Client: A histidine sits on a helix beside a hydrophobic patch in my target, a MYND-type domain-containing protein from leotiomyceta. What suits that site?

The target: MYQSRAPAAHNPGTNFRGPRGPLKHRCGLCLELKSKLLRCMGCQVVRYCSREHQVQHRQDHKSVCNKIKRYRSTVDREDHAIRNATPDFMTPANAFETNVGHFWSTLNTRDYMRARFELADTIRRLGTLDGVTEALDHMRDMLRLCRSDNMGIRHLVPAMMLQLDQDGECYDFVK

My starting minibinder: MLKEYILNILRKLLKEGDSNEVAYYLTEFMSNAKKGGKEEEYYEIFREIIIEIIEERRERRRRRR

Folding the sequences together gives this model.
Amino acid sequence: MYQSRAPAAHNPGTNFRGPRGPLKHRCGLCLELKSKLLRCMGCQVVRYCSREHQVQHRQDHKSVCNKIKRYRSTVDREDHAIRNATPDFMTPANAFETNVGHFWSTLNTRDYMRARFELADTIRRLGTLDGVTEALDHMRDMLRLCRSDNMGIRHLVPAMMLQLDQDGECYDFVK
Amino acid sequence: MLKEYILNILRKLLKEGDSNEVAYYLTEFMSNAKKGGKEEEYYEIFREIIIEIIEERRERRRRRR
């Protein structure tokens, strides 16, 4: 039996743990639904209703924000390395154009896939609409790039589809 | 049986809670199973719950119209 925790952002003070209803854009500090939210420029997956709330949340957010920034930077570097690879007997010039479906069969694509998974897994755990949306986009694209799913990520996809109310796609994925 | 035990707990949570909350816990359970190398075993268990959530949402939408 696993113990699971509700997202830190969800605490209605009543009966059930975790977020109720569809994910929505909320302030990372006060958790209020607002029509106008400022996005954190560092991690890009947390929003705030004011600069004051962003500053107040900074100490609690700083560690995960820096971690996300590092993973984004690593993914960008690995992406660039793949696109600009010097071709040799085992390395195509640009695997994104020639090796779709086989992104585990070359050494440079494995580093990319690992970095991209770490980014996706980190941002989904925040439980924000932005984070879960981007994480699912990463994982779907990773499955397209690596049909054999050597990292075993396919099992995470349907529950995230449910978190985003993508019921039709989820059914097609698990049937 | 472990499979039946987990399914009964999740069905109870779904009945008394919100399906979005259950979806969040399913993601965490699968992430933990992946760390332990048991993702395929737990996926087969949770697939039934996933389908039940989808069908319940579809039925609720019909009743609200």
């Amino acid at each position: 039996m696993y113990q699971s925790r509700a997202p830190a952002a969800h605490n209605p003070g009543t009966n059930f743990r975790g977020p109720r209803g569809p994910l929505k854009h909320r302030c990372g500090l006060c958790l209020e639904l607002k029509s106008k939210l400022l996005r954190c420029m560092g991690c890009q997956v947390v929003r705030y209703c004011s600069r004051e709330h962003q500053v107040q949340h900074r100490q609690d957010h700083k560690s995960v924000c820096n971690k996300i920034k590092r993973y984004r930077s690593t993914v960008d570097r690995e992406d660039h390395a793949i696109r600009n690879a010097t071709p040799d007997f085992m390395t195509p010039a640009n695997a994104f154009e020639t090796n779709v479906g086989h992104f585990w069969s070359t050494l440079n694509t494995r580093d990319y896939m690992r970095a991209r998974f770490e980014l996706a897994d980190t941002i989904r755990r925040l439980g924000t609409l932005d984070g879960v949306t981007e994480a699912l986009d990463h994982m779907r694209d990773m499955l397209r790039l690596c049909r054999s799913d050597n990292m075993g990520i396919r099992h995470l996809v349907p529950a995230m589809m449910l978190q985003l109310d993508q019921d039709g796609e989820c059914y097609d994925f698990v049937k | 049986m472990l499979k039946e035990y987990i399914l009964n707990i999740l069905r109870k949570l779904l009945k008394e809670g919100d399906s979005n909350e259950v979806a969040y816990y399913l993601t965490e359970f699968m992430s933990n199973a992946k760390k332990g190398g048991k993702e395929e075993e737990y996926y087969e268990i949770f697939r039934e719950i996933i389908i039940e959530i989808i069908e319940e949402r579809r039925e609720r939408r019909r009743r609200r119209r």

Consultant: That is target H155, near P158, A159 and L162. The binder's second and third helices cover this patch, and its loop meets the target's loop around G21. Structures and binding effects here are all computed, not measured, and may be mistaken.

Client: True or false: the K34->M mutant binds less tightly than the starting design.

Consultant: False; it is predicted to bind more tightly. In helix 2, the lysine lies against target F117, G152 and I153 and hydrogen-bonds to M151's backbone. Methionine gives up that bond and I153 but reaches L156. An uncharged chain probably suits these greasy surroundings. This becomes the working design.

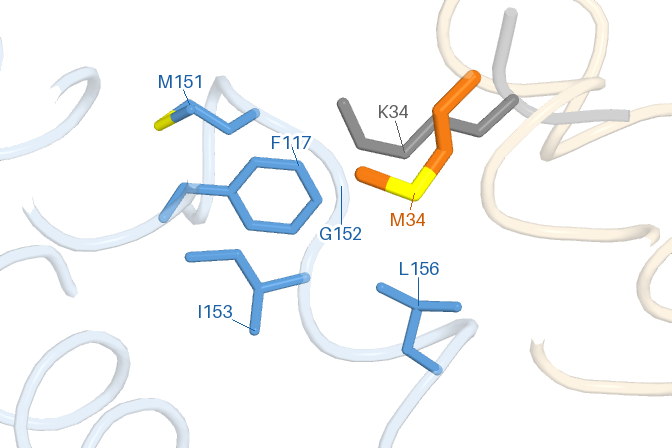
K34->M near target F117, G152 and L156, with the old side chain gray, the new one orange and target residues blue. These views use one predicted model apiece and draw its polar contacts as dashes; the description keeps to bonds found in a majority of the models.

Client: Assess whether R61->H damages binding.

Consultant: It doesn't; predicted binding is stable. Late in helix 3, histidine loses arginine's salt bridge to target D167, so that bridge seems dispensable here. The working design keeps R61.

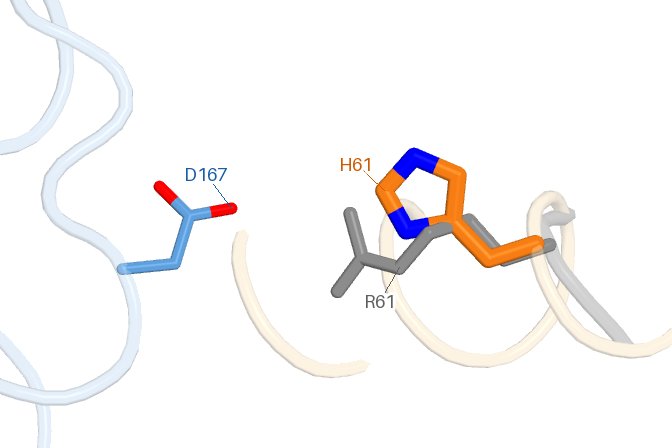
R61->H beside target D167.

Client: E39->A would impair recognition of the target. True?

Consultant: Not true; modelled recognition stays steady. Either side chain at this helix 3 position rests against target H155, suggesting the acid adds little. E39 stays.

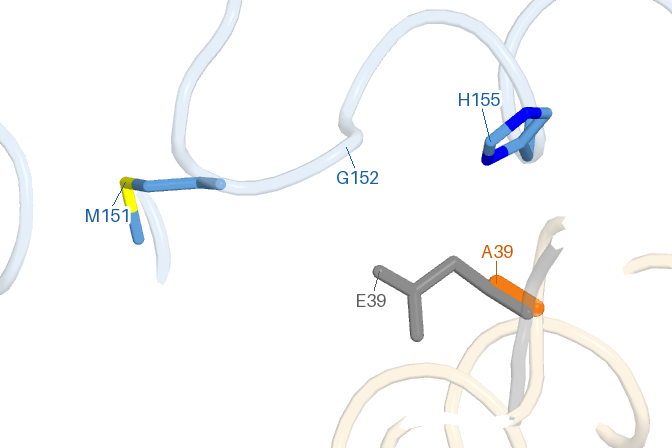
E39->A with target M151, G152 and H155.

Client: What's the verdict on L26->N/R57->Q/R58->K?

Consultant: Unfavourable, with much weaker predicted binding. Glutamine loses R57's salt bridges to target D165 and D167 and its hydrogen bond to L162's backbone, and the binder shifts. N26 meets target A159, while position 58 only grazes Y171 either way. Losing R57 is the likeliest cause, though it isn't isolated.

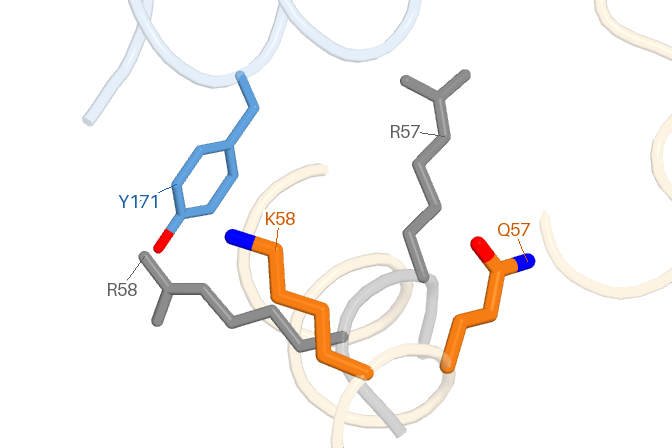
R57->Q/R58->K near target Y171, with the old binder overlaid on the new pose.

Client: Could A23->P/Y24->G/T27->I weaken the interaction?

Consultant: Yes, it is expected to. Glycine strips away Y24's packing along target F16 to P19 and R125. P23 touches target L162, and I27 trades a hydrogen bond to R124 for contact with L156 and M160. Proline and glycine may also destabilize helix 2.

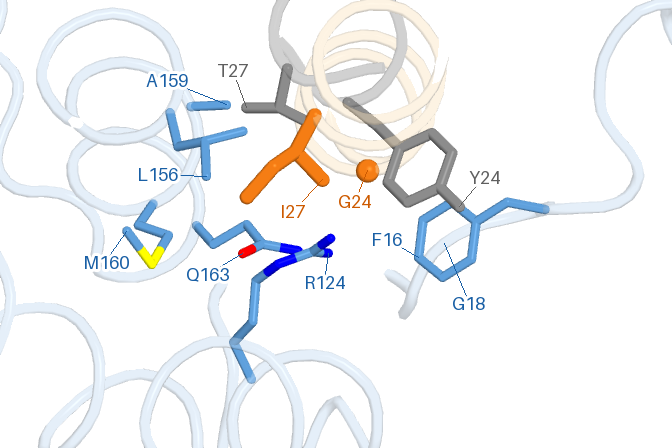
Y24->G/T27->I with target F16, G18, R124, L156 and M160.

Client: True or false: E21->D/A23->I/R61->Q binds less tightly than the working design.

Consultant: True, as predicted. D21 keeps the salt bridge to target R20, I23 presses more closely on A159, L162 and Q163, and Q61 loses D167. The binder's D18 and Y24 also lose some contact with the target loop, perhaps because the bulkier I23 nudges helix 2.

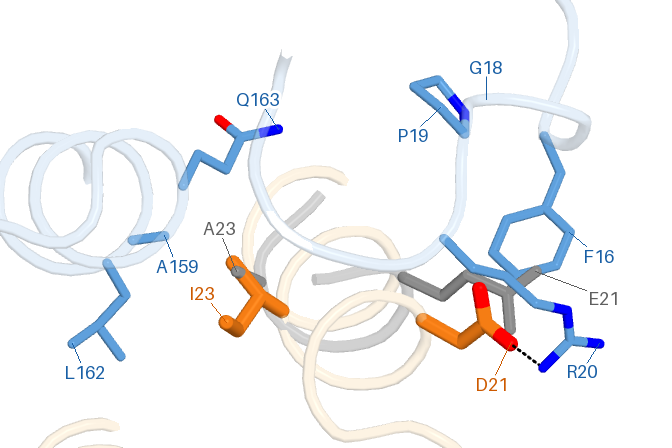
E21->D/A23->I with target F16, R20, A159, L162 and Q163.

Client: Assess whether E16->K/S31->G/R57->L damages binding.

Consultant: It does; predicted binding suffers badly. Leucine cannot pair with target D165 and D167, glycine loses S31's hydrogen bond to D121, and position 16 has no lasting contact either way. The pose moves, again implicating R57 without proving it.

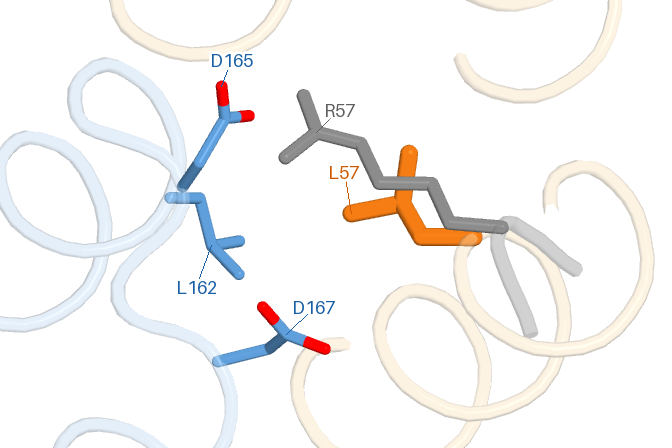
R57->L with target L162, D165 and D167.

Client: E39->Y/I50->K/R58->F would impair recognition. True?

Consultant: True, severely, in the prediction. No reliable pose emerges, so the new contacts are unknown. I50 normally nestles among target P158, L162 and V174, where burying a lysine's charge would plausibly be costly.

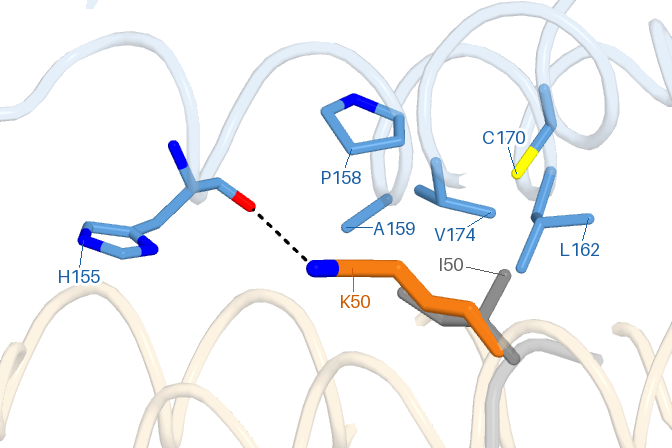
I50->K with target P158, L162 and V174.

Client: What's the verdict on G17->D/T27->I/I51->F?

Consultant: Favourable: predicted binding improves. In the binder's loop, D17 gains contact with target P22. I27 gives up the hydrogen bond to target R124 but adds L156, and F51 extends from V174 to Y171 and K175. The binder's D18 also gains a salt bridge to target R20, and S19 a backbone hydrogen bond to G21.

Fuller hydrophobic packing and closer loop pairing probably help, but no mutation earns sole credit; T27->I also appears in a weaker mutant. All three join M34 in the working design.

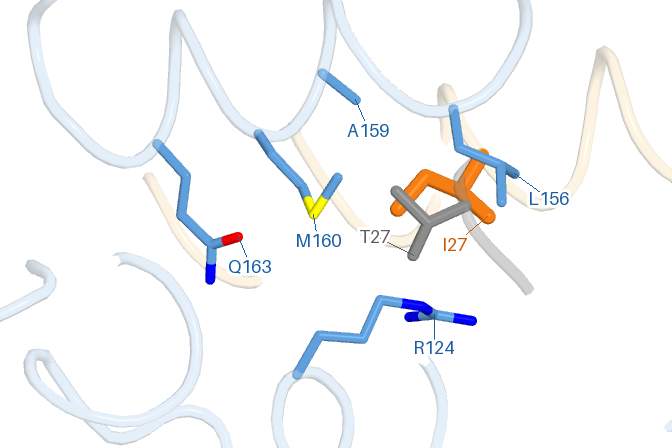
T27->I with target R124, L156 and A159.

Client: Could Y5->E/M30->S/E39->R weaken the interaction?

Consultant: Yes, it likely weakens it greatly. Position 5 makes no stable target contact. S30 still touches target H155, with less bulk than methionine, while R39 leaves it and just brushes D149 and G152. Backbone bonds to target G21 also vanish, a distant loss these local changes don't explain.

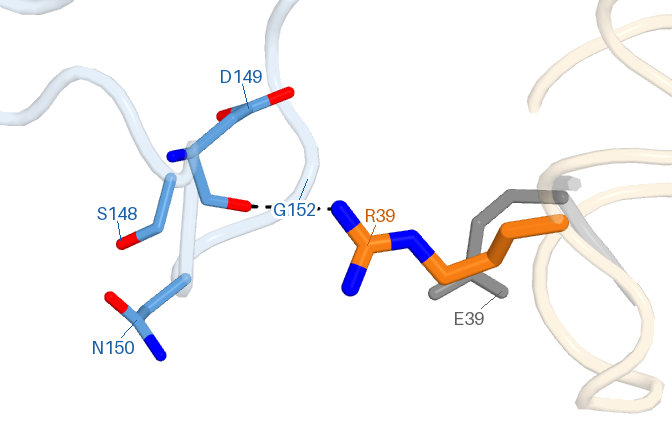
E39->R near target D149 and G152, with the old binder overlaid on the new pose.

Client: True or false: E21->I/A23->V/Y24->D binds less tightly.

Consultant: True, far less tightly by prediction. Isoleucine forfeits E21's salt bridges to target R17 and R20, and aspartate loses Y24's packing on R17 and G18. V23 keeps alanine's partners, target A159 and Q163. The binder shifts, probably because its hold on the target loop slackens.

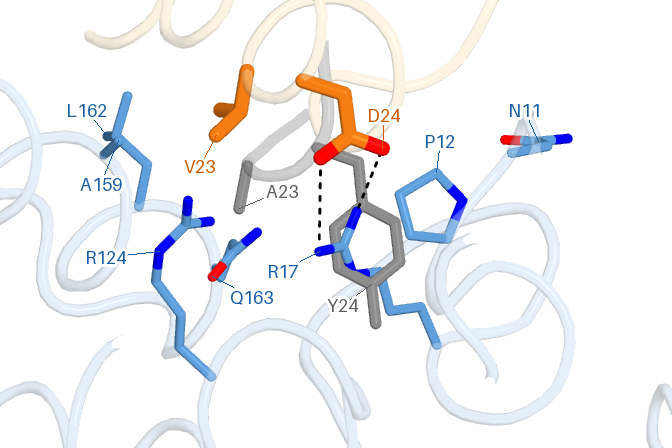
Y24->D/A23->V with target R17, A159 and Q163.

Client: Assess whether N20->R damages binding.

Consultant: It does; computed binding drops sharply. Near the start of helix 2, N20 hydrogen-bonds to target Q163 and the backbone of P19 and G21. Arginine gains a salt bridge to target D165, but those bonds disappear and the pose changes. A short polar side chain seems to fit this junction better.

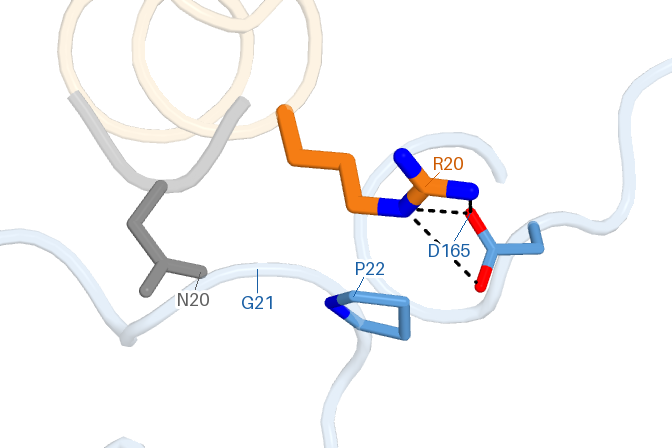
N20->R near target G21, P22 and D165, with the old binder overlaid on the new pose.

Client: N20->R/K35->A/I53->V would impair recognition. True?

Consultant: True, modelled recognition is impaired. This time the arginine lies against target F16 and L23 and bonds to the backbone of R17 and G18, again abandoning asparagine's network. Binder positions 35 and 53 have little target contact before or after, so the contacts don't explain why the drop is smaller.

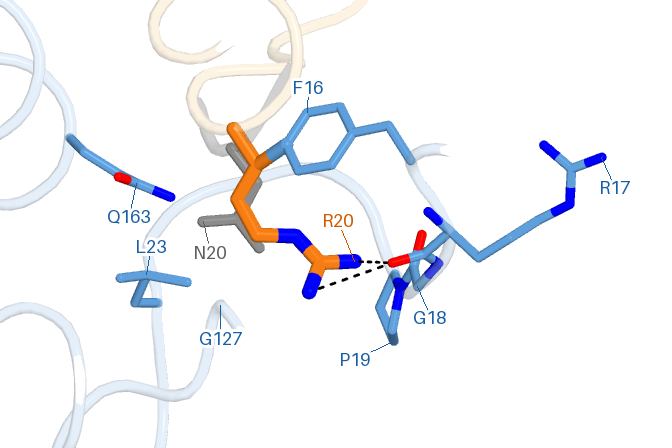
N20->R with target F16, R17, G18 and L23.

Client: What's the verdict on D17->S/Y24->W/R47->F?

Consultant: Unfavourable, with far weaker binding expected. S17 lets go of target P22, and F47 still touches V174 but cannot form arginine's hydrogen bond to its backbone. W24 spreads onto target P19, R125 and G127, yet loses the bond to G18, and the binder moves. Extra contact apparently doesn't compensate.

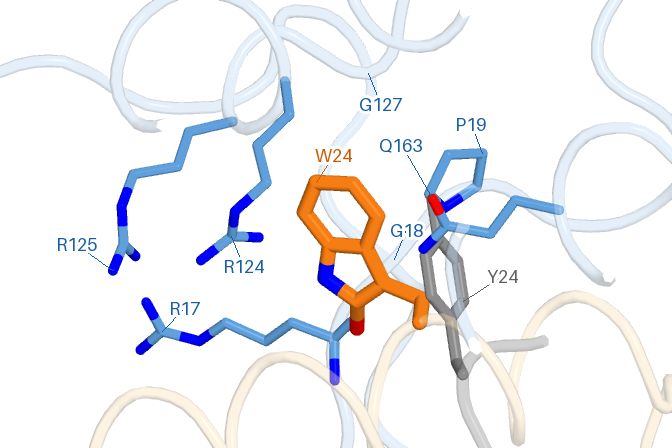
Y24->W with target R17, G18, P19, R125 and G127.

Client: Could E16->R/L26->F/R61->P weaken the interaction?

Consultant: Yes, probably by a lot. In the current working design, helix 1's E16 pairs with target R20; arginine puts like charges together instead. F26 retains target A159, while P61 loses the bridges to D165 and D167. Repulsion, added bulk or a disrupted helix could each underlie the shifted pose.

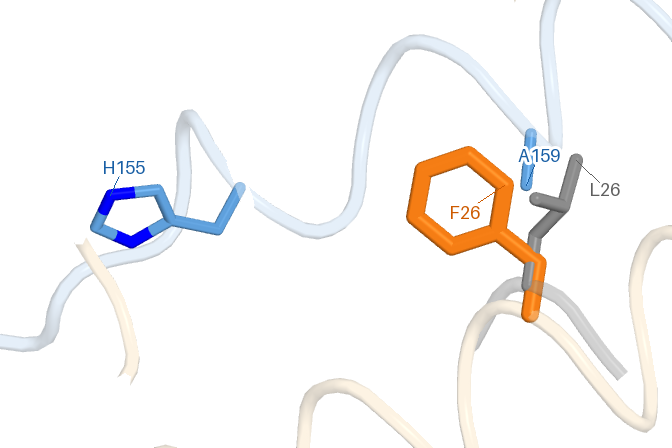
L26->F near target H155 and A159, with the old binder overlaid on the new pose.

Client: True or false: E21->A binds less tightly.

Consultant: True, predicted binding is weaker. Alanine touches target F16 but gives up the salt bridges to R17 and R20. The binder shifts and its backbone bonds to target G21 break, suggesting the glutamate helps hold that loop in register.

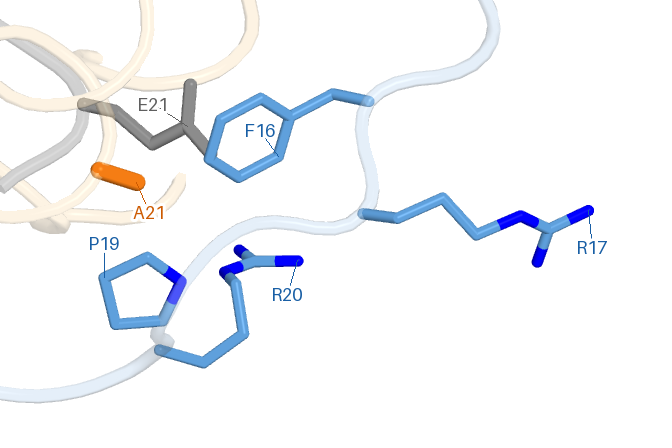
E21->A with target F16, R17 and R20.

Client: Assess whether Y24->R/L26->M/I54->Y damages binding.

Consultant: It does; predicted binding falls steeply. R24 swaps target R17 and G18 for F16 and P19, and M26 adds L162 to A159. Y54 keeps target Y171 and gains G168, but leaves isoleucine's seat against L162, D167 and C170. The ring may be too large there, though any of the mutations could drive the accompanying shift.

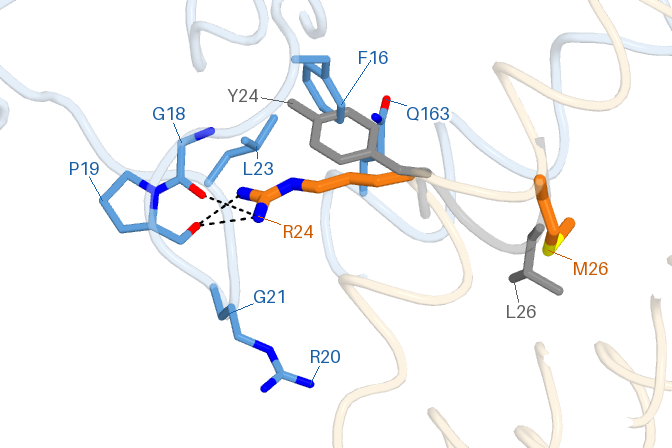
Y24->R/L26->M with target F16, G18 and P19.

Client: Which design comes out best overall?

Consultant: G17->D/T27->I/K34->M/I51->F, with a confidently modelled interface and far better predicted binding than the start.

Its sequence: MLKEYILNILRKLLKEDDSNEVAYYLIEFMSNAMKGGKEEEYYEIFREIIFEIIEERRERRRRRR

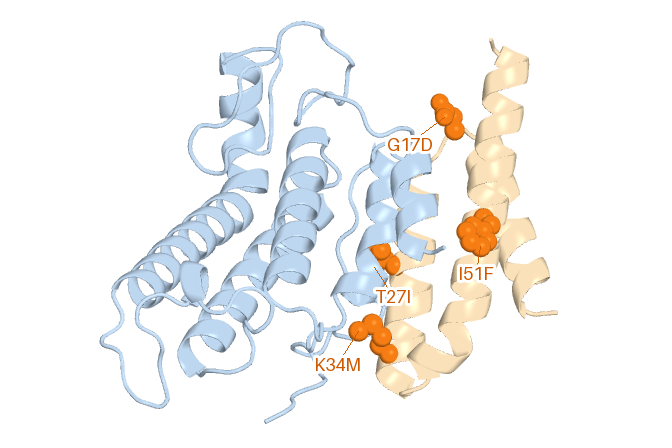
The final complex, target pale blue and binder pale orange, with side chains that differ from the start as orange spheres.

Client: So what does this target want from a binder?

Consultant: The predictions favor hydrophobic side chains across its helices: binder M34 and M30 by target H155, I27 by L156 and A159, and I50, F51 and I54 along the surface from P158 to V174. Around these, they favor binder R57 facing target D165 and D167, E21 facing the loop's arginines, N20 bonding to that loop's backbone, and Y24 lying against it.

The single mutations give the firmest guidance: prefer methionine to lysine at binder position 34, and avoid arginine at 20 or alanine at 21. Positions 39 and 61 tolerate alanine and histidine respectively, at least in the earlier working design. Combined mutants more tentatively warn against losing R57, replacing Y24, burying charge at 50 or enlarging 54.